Student: Here are the two sequences. The target is an Spx/MgsR family transcriptional regulator from Gammaproteobacteria: MTITLYGISNCDTVRKARRWLDDEGIDYRFHDFRQDGLEEALVKKWLSSQDWDKVINRRSTSWKALSVQERESMDAQKAAAAALASPTLIKRPVLESEGVLAFGFSESRYAALLK

The starting design is a 94-residue minibinder: EETLKELIEEGLKKYKELGKKQKKNDEEYEKNSPKDYYPDEEFDEARKYAKKLEKYLKKYYGDDYEGEIEDPDDILIDLADNEELYEKLLELEK

A model of the two together, with the target as the first chain:
Amino acid sequence: MTITLYGISNCDTVRKARRWLDDEGIDYRFHDFRQDGLEEALVKKWLSSQDWDKVINRRSTSWKALSVQERESMDAQKAAAAALASPTLIKRPVLESEGVLAFGFSESRYAALLK
Amino acid sequence: EETLKELIEEGLKKYKELGKKQKKNDEEYEKNSPKDYYPDEEFDEARKYAKKLEKYLKKYYGDDYEGEIEDPDDILIDLADNEELYEKLLELEK
Repeated sequence: MTITLYGISNCDTVRKARRWLDDEGIDYRFHDFRQDGLEEALVKKWLSSQDWDKVINRRSTSWKALSVQERESMDAQKAAAAALASPTLIKRPVLESEGVLAFGFSESRYAALLK
Repeated sequence: EETLKELIEEGLKKYKELGKKQKKNDEEYEKNSPKDYYPDEEFDEARKYAKKLEKYLKKYYGDDYEGEIEDPDDILIDLADNEELYEKLLELEK
């Protein structure tokens, strides 16, 4: 099973997820949005399979920087464009594997998904 | 009493240094990863600035601030790459 964890390496929630995976002996590949890039096709793939409000972090400063109209008219296409412009809009980390796509980290959720 | 500009500038410095250290540790991870390669003390120090900025933003945005930031690091991580956002936040002190 190939596991990919996406995020930004100096983000604390990403550090917590990576440490949990290491402590559990789970092999994974880390993809840093800034250092390794963030492709439009990848973001659109995520948003085609998940409701945009499960992908987008509406608590982020980047979300609050959007206009009221942009927030109220949000949909999958607009979410993809916004996330490509501001990757911190994406709930981090993103866990992707065979049959698994999850946004954000909790130990109980990761244990349920990976064990 | 720290100004918003001082918090942003010091926080950005800490997060940039943290990123460099984590990148260096990741590059050294390749063969056998030691469990201590995450720079925990540097993470904790940088997060103090992110938490100070969060409190500052809650004070100014009030009811428009929908709960706590899930990851307060977002403020400074996003500011490192977004000059427009940085300038918008500085307007809060004017």

What is the site like?

Tutor: It is rich in arginine. Target R15, R18 and R19 lie on a helix with D12, T13 and D22, next to a loop running from I8 to C11. R34, the stretch from N57 to A65, T88 and R92 also border the binder. All structures here are predicted, and the changes in binding are a computer model's assessment of them, not measurements. Each variant is compared with the template, the best design so far.

Student: What happens with L18→E in the binder's first helix, plus Y56→H and K58→R in its second?

Tutor: They are expected to reduce affinity sharply. Binder L18 rests against target N10, while the other two have no steady partner. The variant cannot be placed reliably on the target. Putting a charge at a nonpolar contact may be costly, but the three effects cannot be separated.

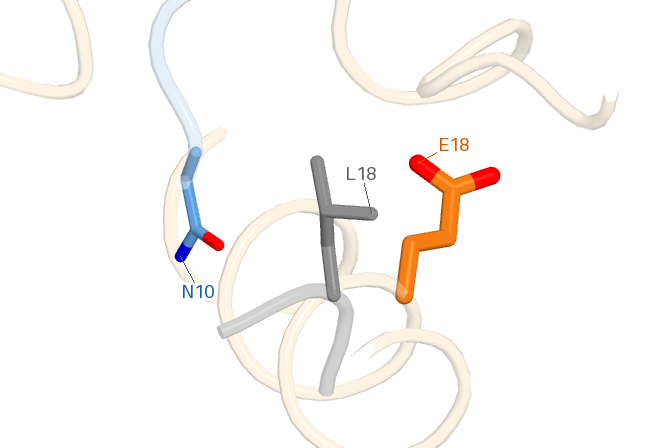
Binder L18→E beside target N10, with the old side chain gray, the new one orange and target residues blue. Each close-up shows one of several predicted models, with close polar atoms joined by dashes; the text follows the consensus of the predictions, so the two can differ.

Student: And F43→Y alone, in the second helix?

Tutor: That is expected to reduce affinity. F43 lies against target N10, C11, D12 and R15, and with tyrosine the binding pose becomes uncertain. Only a hydroxyl is added, so I infer that this spot lacks the room or the hydrogen-bond partner for it.

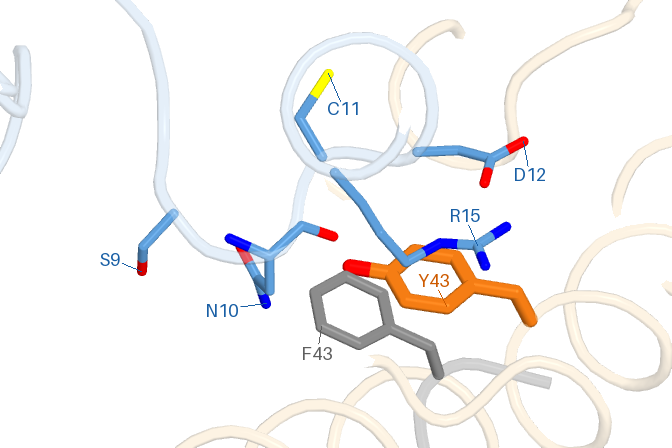
Binder F43→Y with target S9 to D12 and R15.

Student: What about K23→D in the first helix?

Tutor: A large reduction in affinity is expected. K23 only grazes target Q35, yet the variant has no dependable pose. So faint a contact does not explain the result, although aspartate is generally a poor helix former.

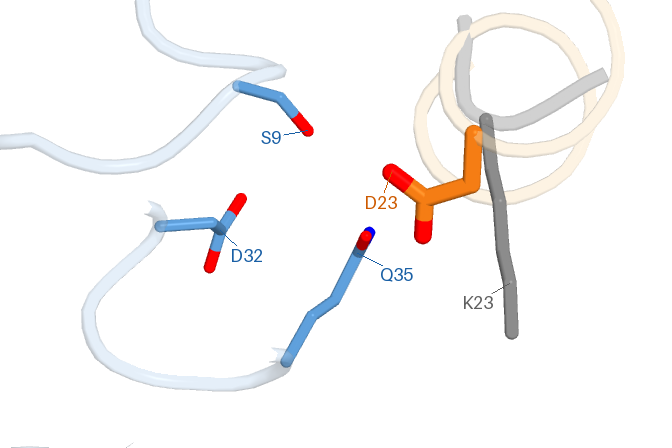
Binder K23→D, laid onto the template's pose, with target S9, D32 and Q35.

Student: Suppose K23→L comes with D74→Y in the third helix and L85→Q in the fourth?

Tutor: The combination is expected to reduce affinity. Binder D74 hydrogen-bonds to target N57 and forms a salt bridge with R92, while L85 leans on target T61. Tyrosine cannot supply that charge, and glutamine is more polar than leucine. Either could matter, but the pose is too uncertain to tell.

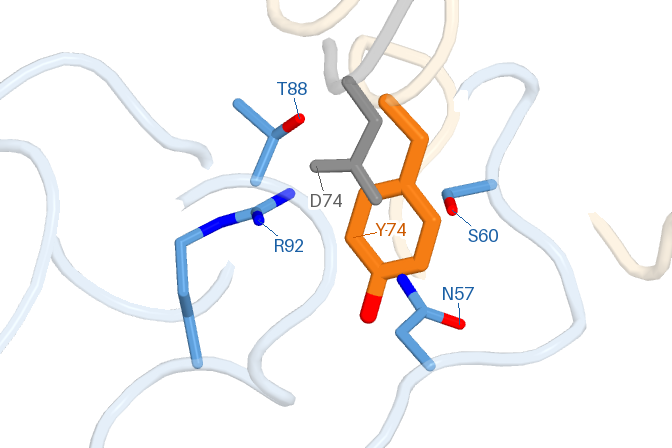
Binder D74→Y with target N57, S60, T88 and R92.

Student: How do L18→S, the loop mutation I69→Y and the third-helix mutation I77→E fare?

Tutor: Affinity is expected to fall, again without a trustworthy pose. In the template, I69 brushes target R59 and T61, and I77 nestles against target I8 and C11. Glutamate seems ill suited to that nonpolar patch, though L18 also gives up most of its side chain.

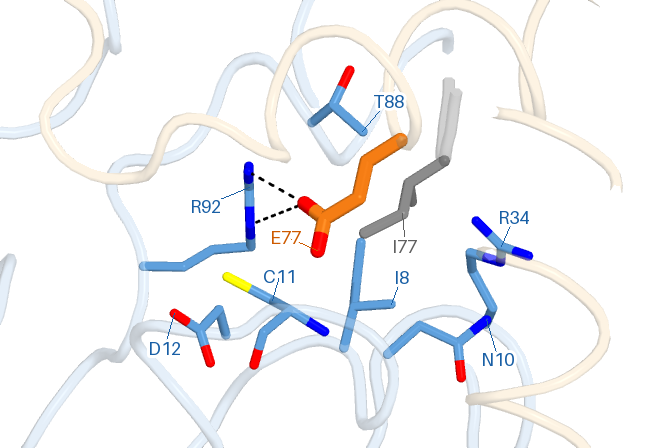
Binder I77→E with target I8, N10 to D12, R34, T88 and R92.

Student: What of D36→R and G67→E in loops, with D78→A in the third helix?

Tutor: These are expected to enhance affinity greatly, and this variant becomes the template. Neither loop position had a steady contact. Now R36 forms a salt bridge with target D22, despite lying near the positive R18, and E67 makes a backbone hydrogen bond to target K64. A78 gives up aspartate's hydrogen bonds to target S62 and T88 and sits against T61. Binder Y61 also gains bonds to the backbone of target K64 and A65. No single mutation can take the credit.

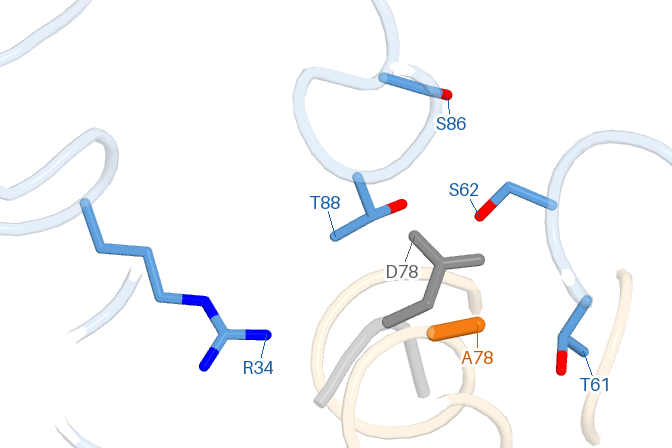
Binder D78→A with target R34, T61, S62, S86 and T88.

Student: On that template, what do D40→E and R47→V in the second helix do, together with I77→V?

Tutor: They are expected to enhance affinity, and all three are carried forward. E40 keeps the salt bridges to target R15 and R19. V47 trades a salt bridge with target D12 for simple packing, but removes a positive charge near R15, which may help. V77 touches fewer residues, retaining target C11 and its backbone bond to R34. Binder D71 also gains a salt bridge with target R92.

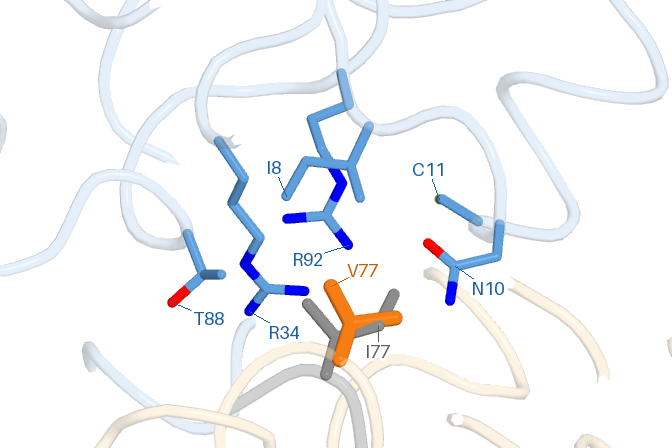
Binder I77→V with target I8, N10, C11, R34, T88 and R92.

Student: And Y61→F, in the binder's second helix?

Tutor: Affinity is expected to stay about the same, so the template keeps tyrosine. In this comparison Y61 has no steady contact, and phenylalanine only skims target K64. The hydroxyl appears to contribute little.

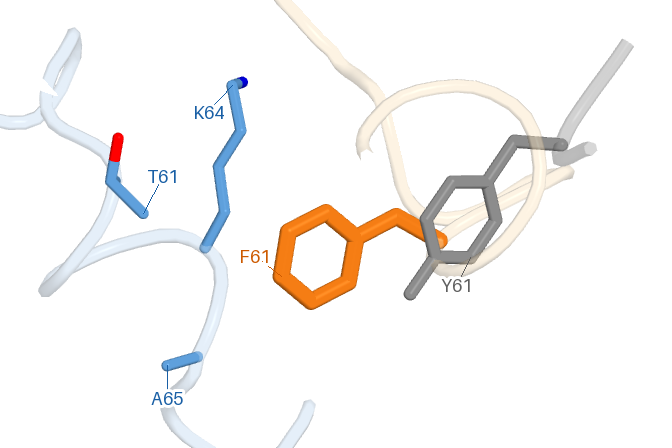
Binder Y61→F, with the old binder laid onto the new pose, near target T61, K64 and A65.

Student: What about I75→L in the third helix, with E68→D and D81→N in the flanking loops?

Tutor: Expect a steep reduction in affinity. Binder positions 68 and 75 still touch target R59 and T61, but lose their backbone hydrogen bonds to them. N81 hydrogen-bonds to target R34 where aspartate made a salt bridge, and V77 loses its backbone bond to R34. New bonds to target N57 and S86 apparently do not compensate.

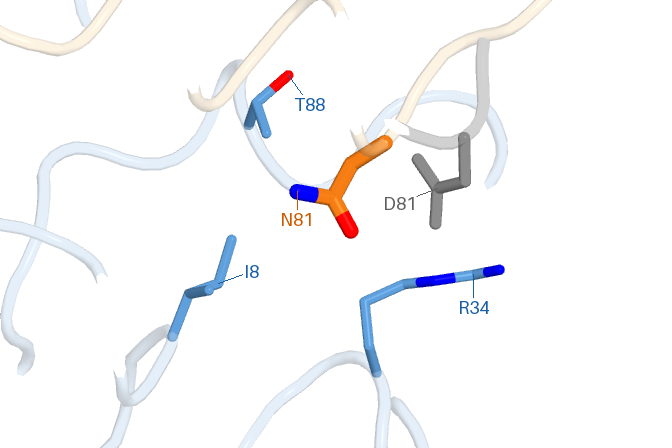
Binder D81→N with target I8, R34 and T88.

Student: How about the loop mutation E70→R with A78→E and D81→E?

Tutor: This set is expected to reduce affinity greatly. E70 pairs its backbone with that of target R59, whereas arginine, which shares R59's charge, hardly reaches it. E81 keeps the bridge to target R34. E78 adds hydrogen bonds to target T61 and S62, but binder D74 loses its hold on S60 and the T61 backbone, so the longer side chain may be displacing a neighbor.

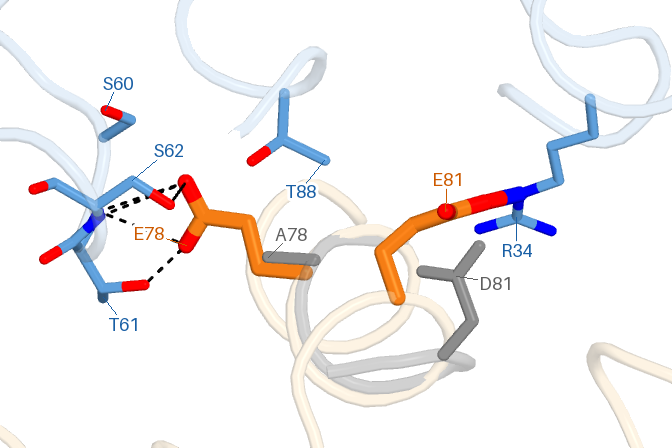
Binder A78→E and D81→E with target R34, S60 to S62 and T88.

Student: What does D26→F do by itself, in the first helix?

Tutor: It is expected to reduce affinity severely. D26 forms a salt bridge with target R18, which phenylalanine cannot do, and no reliable pose remains. Since this is a lone mutation, it suggests that the charge pair matters.

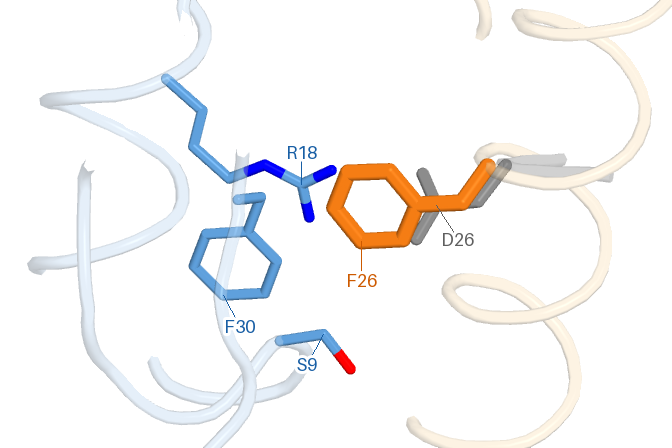
Binder D26→F, laid onto the template's pose, with target S9, R18 and F30.

Student: And G19→S in the first helix, with P72→Y and D73→S in the loop before the third?

Tutor: A large drop in affinity is expected. S19 gains a hydrogen bond to target N10, but binder Y15 loses its bonds to that residue. Y72 lacks even proline's light touch on target D12 and T13. S73 keeps the bond to the D12 backbone but no longer lies against C11 and D12. The fit along this target loop seems to suffer.

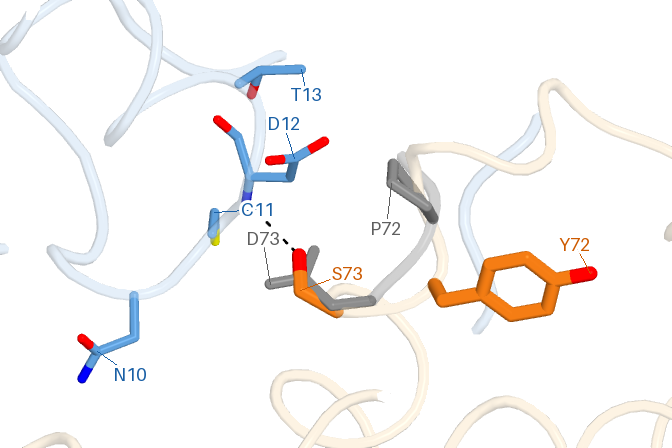
Binder D73→S and P72→Y with target N10 to T13.

Student: What follows from F43→L, P72→A and L85→Y?

Tutor: Together they are expected to reduce affinity markedly. L43 touches only target D12, giving up N10, C11 and R15, and binder V47 loses D12. A72 remains marginal, while Y85 adds target A65 to its T61 contact. Losing the ring is a plausible cause and, with the tyrosine result, suggests a close fit for phenylalanine.

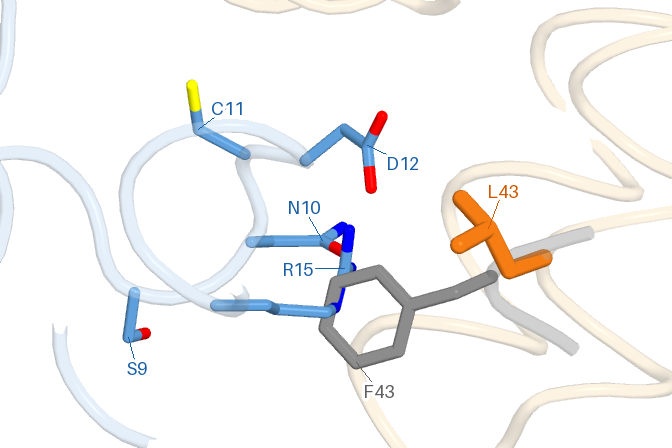
Binder F43→L with target S9 to D12 and R15.

Student: What about R36→K, E68→Q and L85→R?

Tutor: Here the expected reduction in affinity is large. In the template, R36 bridges to target D22, E68 bonds through its backbone to R59, and L85 meets T61. The variant's placement is unreliable. It is more positive overall, which may suit this basic surface poorly, but no one mutation is singled out.

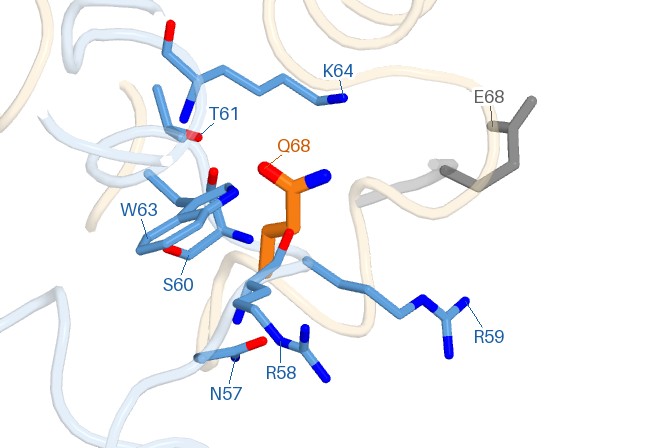
Binder E68→Q, laid onto the template's pose, with target N57 to T61, W63 and K64.

Student: And the bulkier set G19→Y, A80→Q in the third helix, and D81→W?

Tutor: It is expected to reduce affinity. All three gain contacts: Y19 hydrogen-bonds to target D32, Q80 to N10, and W81 spreads over I8, F33, R34, P87 and T88. However, the salt bridge to R34 disappears, binder Y15 loses hydrogen bonds to N10 and R34, and F43 leaves C11. The added bulk may disturb more useful contacts.

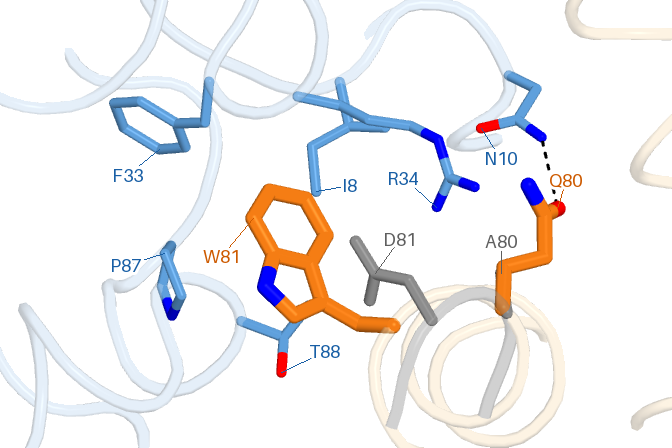
Binder D81→W and A80→Q with target I8, N10, F33, R34, P87 and T88.

Student: What does L18→I do alone?

Tutor: It is expected to enhance affinity, so it joins the template. Isoleucine rests on target N10 just as leucine did. Elsewhere binder V77 gains target I8, while binder Y15 loses a hydrogen bond to N10 and Q22 leaves target S9. The contacts offer no clear explanation, though this position stays nonpolar, unlike in the glutamate and serine variants.

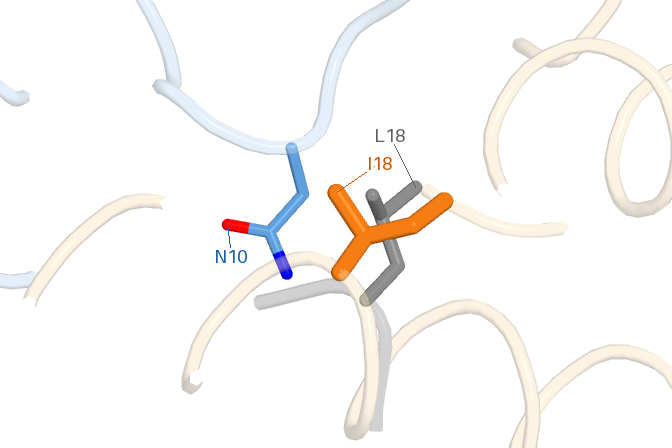
Binder L18→I beside target N10.

Student: How do Y61→R, D74→E and D81→E compare with that?

Tutor: They are expected to reduce affinity. Binder Y61 contacts target K64 in this template, and arginine does not. E74 keeps its bonds to target T61 but loses the R92 salt bridge, so length may matter as well as charge. E81 retains target R34 and adds bonds to T88, while binder I69 loses T61 and K64.

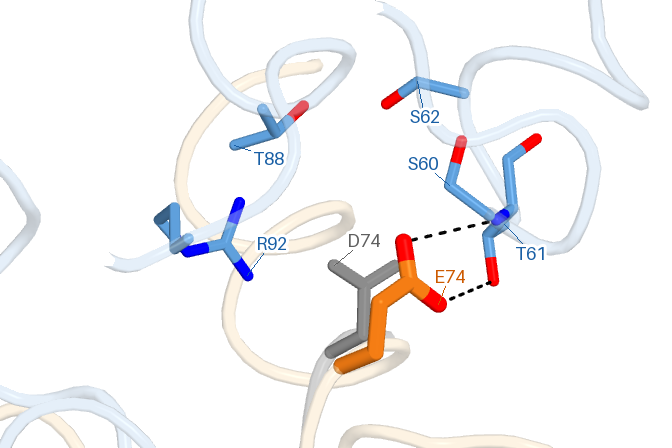
Binder D74→E with target S60 to S62, T88 and R92.

Student: And E68→Y, P72→T and L85→M?

Tutor: Affinity is expected to fall substantially. Y68 lies against target R59 without the backbone bond, and neighboring E67 loses its salt bridge to R59. T72 has no steady partner, while M85 settles against target T61. A looser hold on R59 could be responsible, as could losing proline's stiffening of the loop.

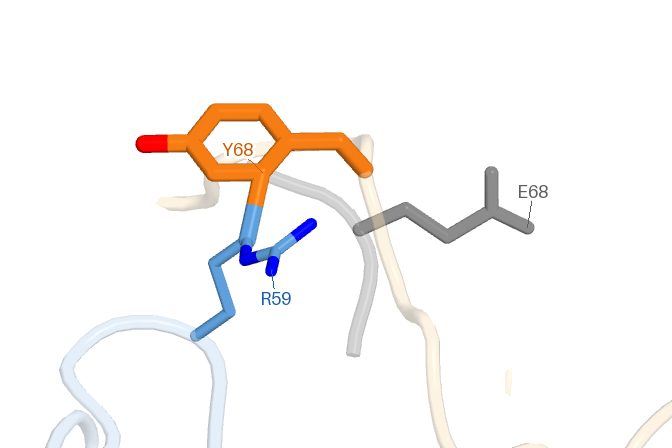
Binder E68→Y beside target R59.

Student: Which design is best overall?

Tutor: The template carrying L18→I, D36→R, D40→E, R47→V, G67→E, I77→V and D78→A. It has a confidently predicted interface and is expected to enhance affinity greatly over the start: EETLKELIEEGLKKYKEIGKKQKKNDEEYEKNSPKRYYPEEEFDEAVKYAKKLEKYLKKYYGDDYEEEIEDPDDILVALADNEELYEKLLELEK

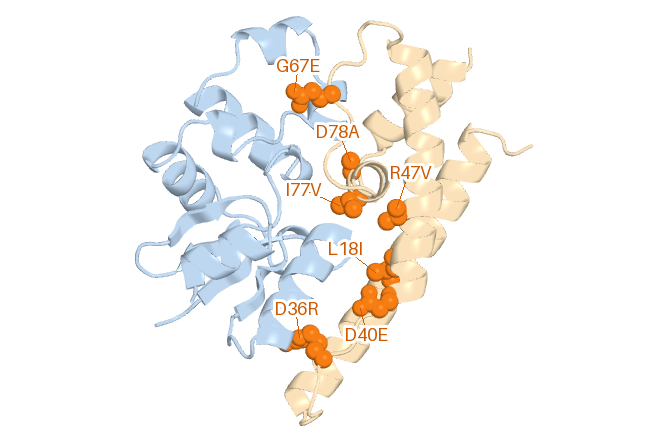
The final complex, with the target pale blue, the binder pale orange and side chains that differ from the start as orange spheres.

Student: So what does this target want from a binder?

Tutor: The predictions favor acidic side chains facing its arginines: binder D26 for target R18, E40 for R15 and R19, E67 for R59, D71 and D74 for R92, and D81 for R34. Binder R36 supplies the opposite charge for target D22, which Y38 also hydrogen-bonds.

Around target I8 to D12, they favor well-fitted nonpolar groups: phenylalanine at binder position 43, isoleucine at 18, and valine at 47 and 77. Along target R59 to K64, they favor backbone hydrogen bonds from binder E67, E68, E70 and I75, with a small alanine at 78.

They disfavor single swaps to tyrosine at 43, aspartate at 23 or phenylalanine at 26. Variants that alter G19, E68, P72, D74, D81 or L85 also fare worse, though always alongside other mutations, so those warnings are less certain. Above all, the predictions discourage adding bulk or new contacts at the expense of existing salt bridges and backbone bonds.